Designing a minibinder against the gliding motility lipoprotein GldH

This site poses a problem of mixed chemistry. On GldH, a lipoprotein from unclassified Cryomorphaceae, aromatic and aliphatic side chains sit among arginines and acids, spread over strands and loops. A binder has to cover the greasy parts without stranding the polar groups beside them.

Target sequence: MKRQLLPFLWTALLAAAAVGCSPSPEFAVVRDIPGEAWYSDSLLVFDVEIADTTATYRVEVDVRHAGTYAYRNLYVGRDVLNKGGTVYRDTAEFQLASPEGQWIGDGITGLKTVTLPYRSEGLRVPKPDTYRFRLQHLMRDEPLKGIHSVALKLYREAP

Starting 90-residue binder: MSKEKYKDQSPGYNELFKINKRLFEKYEDDEDYYEFFKKFFKFLRTISDEELLKLLKKVLENLDDDENYFEKFKKILEENESFKEFLKKQ

Co-folded model of the target and the binder:
Amino acid sequence: MKRQLLPFLWTALLAAAAVGCSPSPEFAVVRDIPGEAWYSDSLLVFDVEIADTTATYRVEVDVRHAGTYAYRNLYVGRDVLNKGGTVYRDTAEFQLASPEGQWIGDGITGLKTVTLPYRSEGLRVPKPDTYRFRLQHLMRDEPLKGIHSVALKLYREAP
Amino acid sequence: MSKEKYKDQSPGYNELFKINKRLFEKYEDDEDYYEFFKKFFKFLRTISDEELLKLLKKVLENLDDDENYFEKFKKILEENESFKEFLKKQ
């Protein structure tokens, strides 16, 4: 059947996507972790002004970590607050390496950058406000060594 | 074993994290649960792998139904001698 054309078609689609470029985030905030020593009580805080209640945002995080990071995963606690209080809370497991031990992230030097969804669902806010995104590590280590920085990015999705 | 790229968290820690993830989903608006959750993870960092496994065993033996899941879990931890000692040092 046309299976040999499918691999070629996928390659062409990937090349076209690369040429088309990803859209720029509407919001991007980076937090560095001094000394790559992340204390669990030192929440990473990302304040984002969102006025458009009709927009749906895709929320991503970039985790930038050293090749010496000890685990294939990163347990986190997450919340989002506005002036009215807590909007959202959960916990999650970020995957930084495959089960086989290969880093998922890209990087030439000793640092790897992994892009992960902050949450699986798109975000639409009910009112204009400053939304405070907070991230806490829930790994057993204290401090957790090897996380260099985390970036929060919001991309506006088409209607 | 030395799998060169990573190590796993202890099995007791991993399972207790999974239990708390389910509790978080059930009690997401409960402020008492949230305050307990924060103390719990601080505590887990202070005990040995053997103590983690003992705690997990007791939790699993006493949490086989879904009703009152948080209250049973909280009682188990409050009766734990290592947890009581942890609270005295806070």

All structures and binding effects here came from computation, not measurement. Each mutant was compared with the parent sequence, meaning the best design up to that point. Swaps are always in the binder, and target residues are labelled as such.

Mutant 1. Y6->S + K7->Y + K21->Y was predicted to weaken binding greatly, leaving no reliable pose. Binder Y6 had rested against target Y71, R72, P99 and G101, while K7 made a backbone hydrogen bond with target A70 and K21 only grazed target T91. Serine would cover much less of those loops than tyrosine, though the three swaps could not be separated.

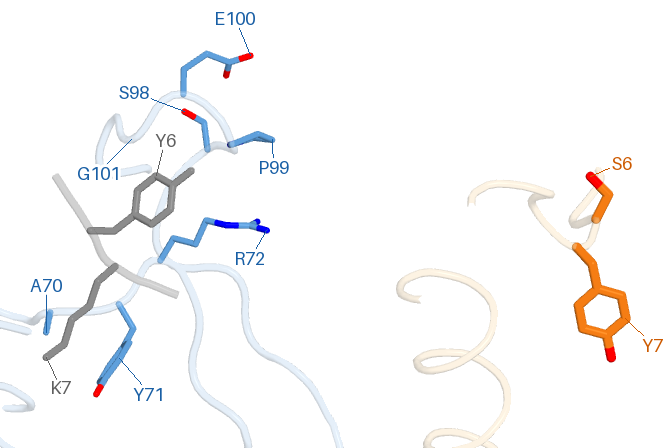
Y6->S and K7->Y overlaid on the parent pose near target A70, Y71, R72 and P99, with old side chains gray, new ones orange and target residues blue. Each close-up shows one of several predicted models, with close polar atoms joined by dashes; the text goes by what most predictions agree on, which may be fewer bonds.

Mutant 2. There was reason to expect that K5->S + F17->Y + I47->D made binding far weaker. The complex could not be modelled with confidence. Binder F17 had been nestled against target Y75, T91 and L138, where an added hydroxyl might lack a partner. I47 had bonded to target R140 through its backbone, and K5 hardly reached the target.

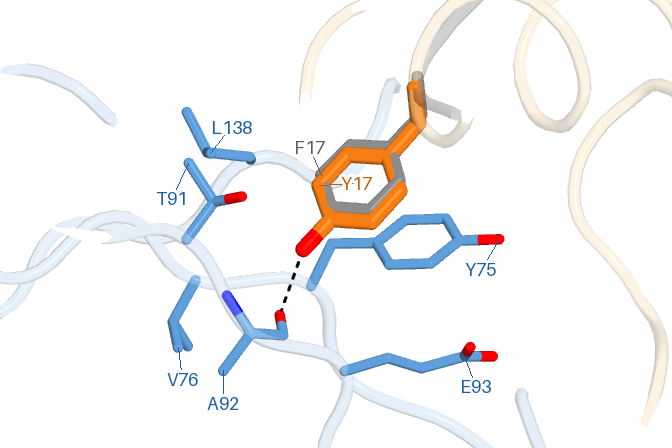
F17->Y beside target Y75, T91 and L138.

Mutant 3. For binding GldH, Y34->F + F41->Y + K42->D presumably left the binder far inferior to the parent, again without a trustworthy pose. Binder K42 had formed a salt bridge with target D41, so aspartate may have turned attraction into repulsion. F41->Y added a polar group to a ring that had touched target L138, and Y34->F removed one near target R89.

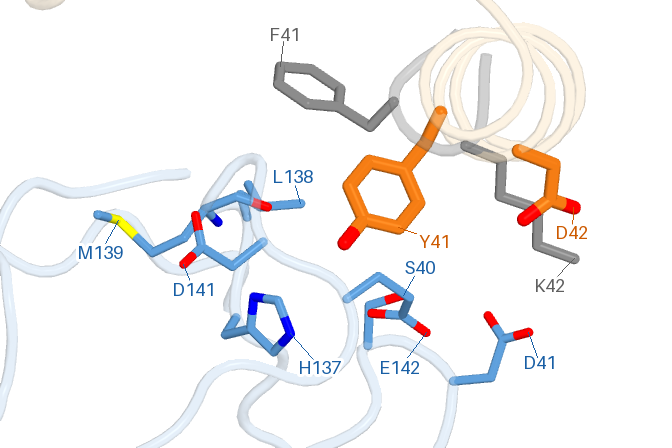
F41->Y and K42->D overlaid on the parent pose near target D41 and L138.

Mutant 4. The modelled effect of F24->L + F37->M + F41->L was to weaken binding. Binder F24 had spanned target R89, D90 and T91, but leucine reached only T91. M37 lost the old ring's contacts with target T91 and L138, while L41 still met L138. New contacts elsewhere did not compensate, suggesting that this surface needed the breadth of rings as well as hydrophobicity.

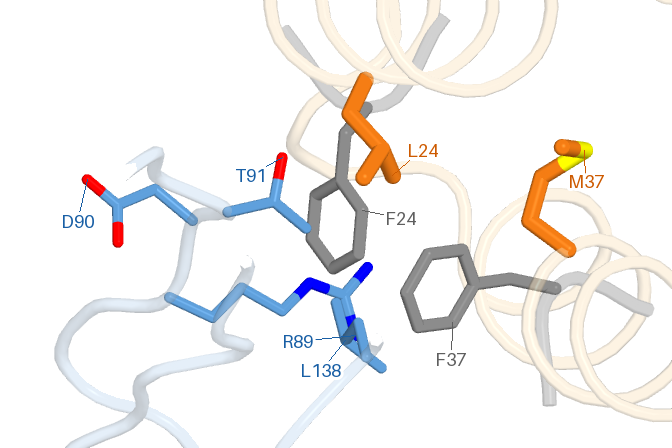
F24->L and F37->M facing target R89, D90, T91 and L138.

Mutant 5. F17->Y + E31->I + L44->F gave reason to expect much weaker binding, and no dependable pose emerged. Isoleucine could not replace binder E31's salt bridge with target R89, and L44 had only brushed target R140. This second setback involving F17->Y cast suspicion on the hydroxyl, although it was never tested alone.

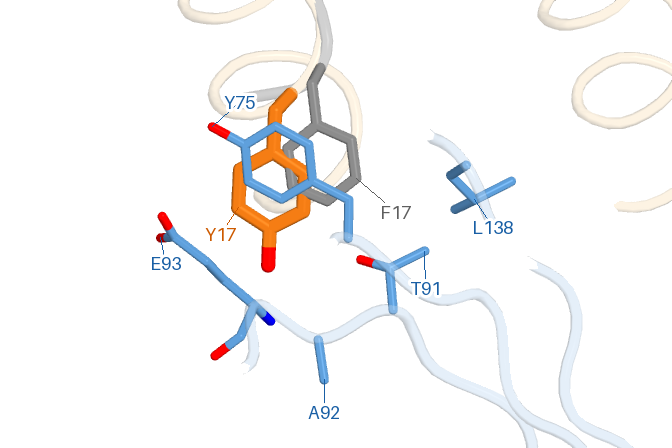
F17->Y with target Y75, T91, A92 and L138.

Mutant 6. As a binder, E28->G was presumably superior to the parent. Glutamate had made little contact with target R89, whereas G28 hydrogen-bonded to it through the backbone. Binder L44 also gained a backbone bond to target R140. Glycine's freedom of conformation may have let the loop settle against the arginine. This became the parent sequence.

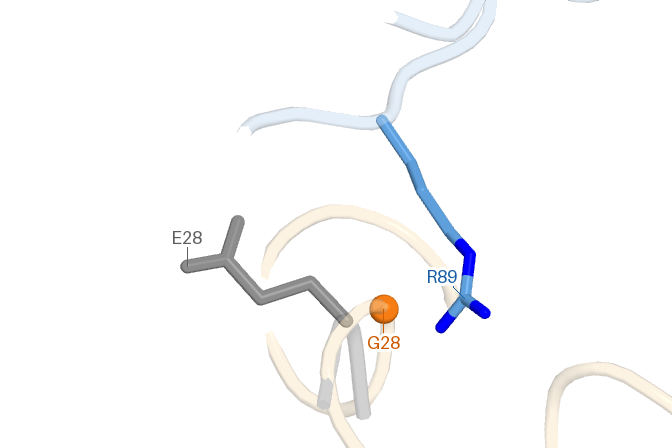
E28->G next to target R89.

Mutant 7. K7->G + E51->Q + K72->E left predicted binding about as it was. Binder position 7 lost its backbone bond with target A70 and its packing against target Y71, so these appeared dispensable here. Positions 51 and 72 had no lasting target contact before or after. The swaps were not kept.

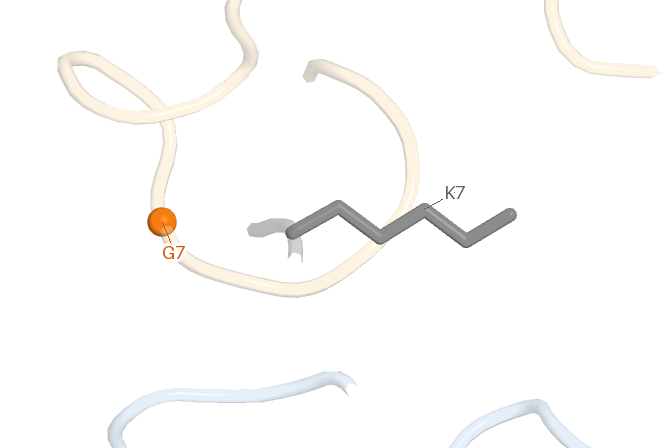
K7->G, with the parent overlaid on the new pose and no target residue near enough to draw.

Mutant 8. There were grounds to expect stronger binding from E4->I + F24->Y + D29->K. Where glutamate had held no steady contact, binder I4 lay against target G101 and W103 and paired backbones with G101. Y24 preserved the ring's coverage of target R89, D90 and T91. K29 bonded to the backbone of target V87, and binder Y34 gained a hydrogen bond to target R134. The broader interface plausibly explained the gain, with no single swap isolated. All three entered the parent sequence.

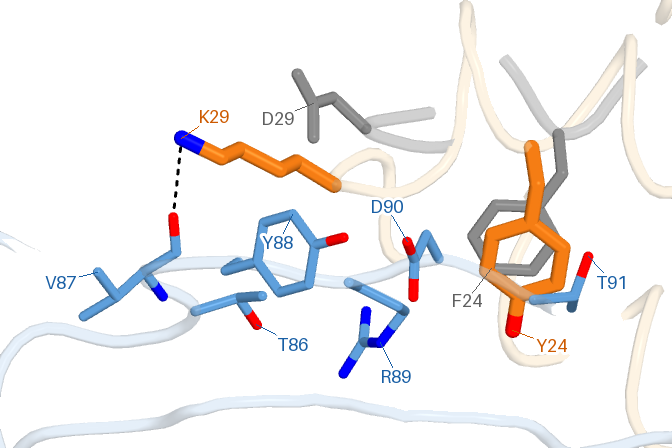
F24->Y and D29->K along target V87, R89, D90 and T91.

Mutant 9. D66->G presumably put the binder on par with the parent. Neither residue engaged the target from this loop, consistent with a neutral result, and the parent stayed unchanged.

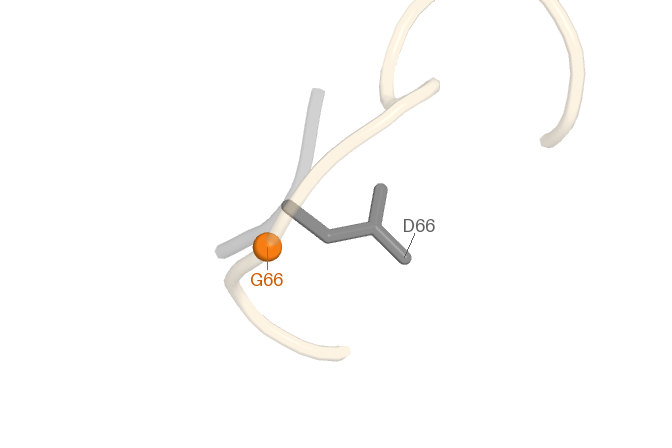
D66->G, with no target residue within drawing range.

Mutant 10. What I47->H did to predicted binding was weaken it. The backbone bond to target R140 survived, but binder K42 and D49 lost their salt bridges with target D41 and R140, respectively, and binder R45 lost its bond to target S40. New bonds to the target backbone did not make up for this. Isoleucine may have helped position the surrounding polar groups.

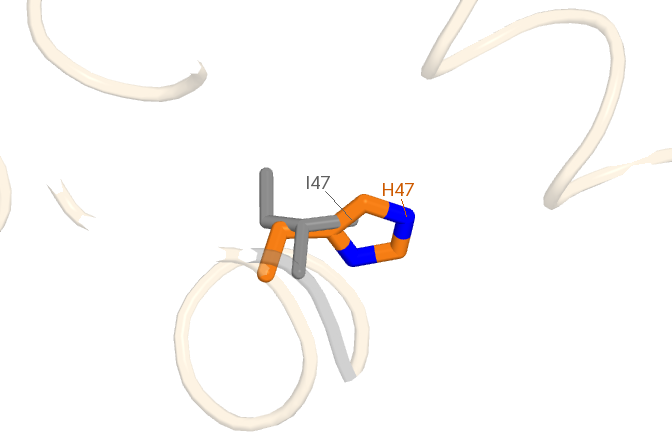
I47->H, shown without target residues because none lies close enough.

Mutant 11. Binding was expected to be far weaker with K7->L + N14->Q + F37->Y. L7 kept the backbone bond with target A70, but the longer Q14 lost asparagine's hydrogen bond to target Y75. Y37 held target L138 but no longer T91. Binder Q9 and Y34 also lost their bonds to target D141 and R134. Even conservative swaps apparently could upset this fit.

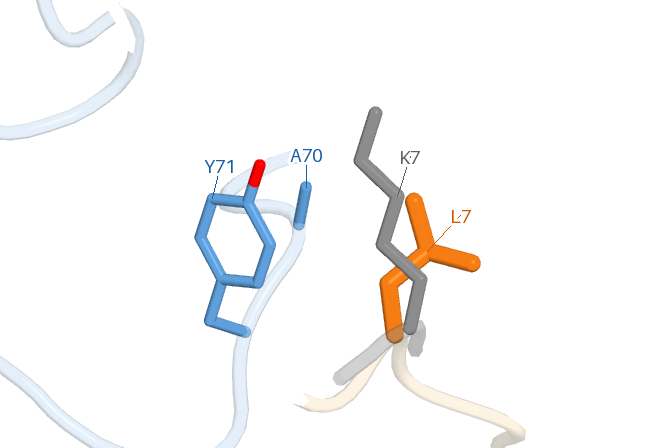
K7->L beside target A70 and Y71.

Mutant 12. In binding terms, I4->G + Y6->V + R45->M presumably fell far below the parent. G4 gave up the contacts with target G101 and W103, although V6 still touched target Y71 and R72 and now reached W103. Methionine packed against target R140 and E142 but could not supply binder R45's hydrogen bonds to target S40 and the M139 backbone. Losses at both ends of the site probably added up.

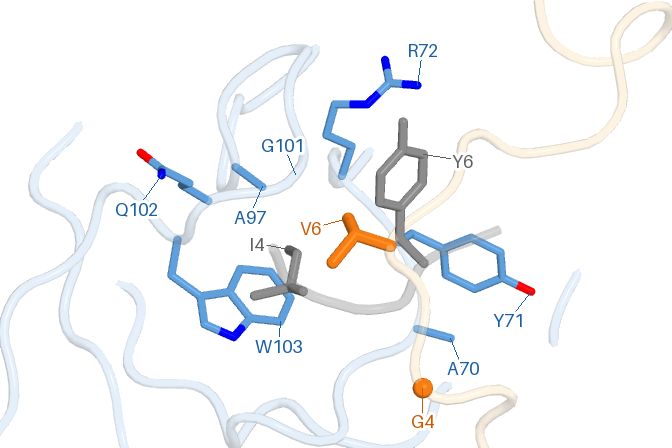
Y6->V and I4->G near target Y71, R72, G101 and W103.

Mutant 13. The computed effect of K7->R was to leave binding essentially unchanged. Arginine kept the backbone bond with target A70 and added a hydrogen bond to target Y71 and a salt bridge with target D141. Exposed polar pairs often gain little over contact with water, which might explain this. The parent was retained.

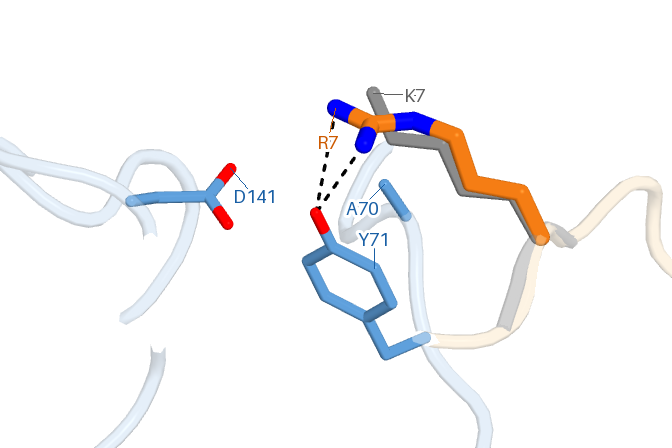
K7->R with target A70, Y71 and D141.

Mutant 14. There was reason to expect much weaker binding from D8->L + Y24->G + K42->F, which yielded no credible pose. The swaps removed the charges that had paired binder D8 with target R72 and binder K42 with target D41, along with the ring covering target R89 to T91. Any of these could have mattered.

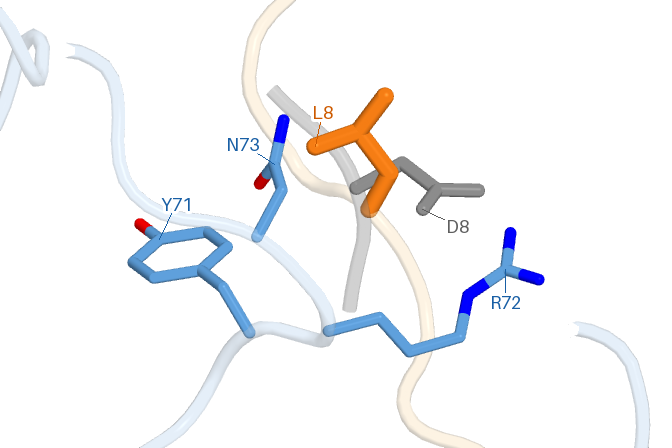
D8->L overlaid on the parent pose near target Y71, R72 and N73.

Mutant 15. I4->T + Y24->R + L52->P presumably made the binder far inferior to the parent. T4 preserved isoleucine's contacts, but R24 brought a positive charge close to target R89. P52 lost leucine's contact with target R140 and may have distorted its helix, while binder F37 came away from target T91 and L138. Repulsion and distortion were both plausible causes.

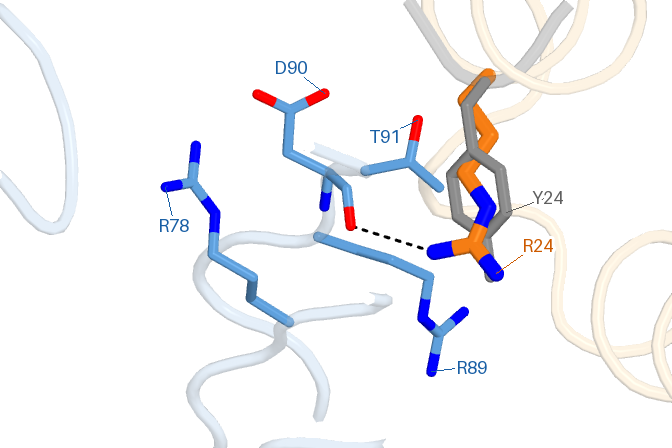
Y24->R near target R89, D90 and T91.

The best design overall was mutant 8, carrying E4->I + F24->Y + E28->G + D29->K. It had a confidently modelled interface and was predicted to bind better than the start.

Final sequence: MSKIKYKDQSPGYNELFKINKRLYEKYGKDEDYYEFFKKFFKFLRTISDEELLKLLKKVLENLDDDENYFEKFKKILEENESFKEFLKKQ

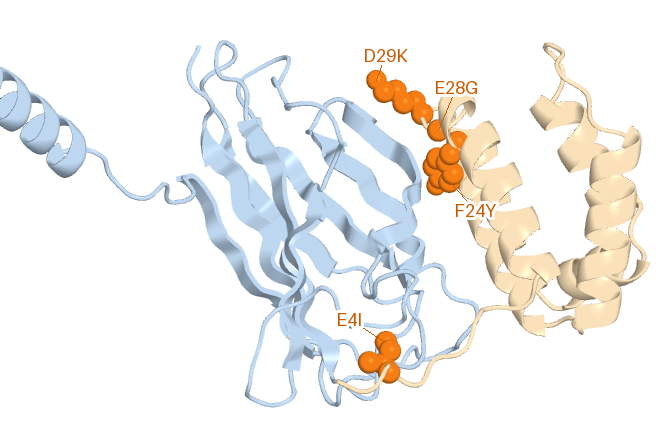
The final complex, with the target pale blue, the binder pale orange and side chains differing from the start as orange spheres.

For this target, the predictions favor an aromatic center: binder Y13, F17, F37 and F41 over target Y75, T91 and L138, with a ring at binder 24 across target R89 to T91. Around it, they favor acids at binder 8, 31 and 49 facing target R72, R89 and R140, lysine at 42 facing target D41, and hydrogen bonding from binder N14 and R45. The preferred binder loops had glycine at 28, isoleucine at 47, and I4 and Y6 against the target loops bearing W103 and Y71. Binder position 7 tolerated glycine or arginine, and 66 tolerated glycine. With the caveat that most swaps came in groups, the predictions argue against shrinking the central rings, adding hydroxyls at 17, 37 or 41, placing like charges together, or putting proline in the helix beside target R140.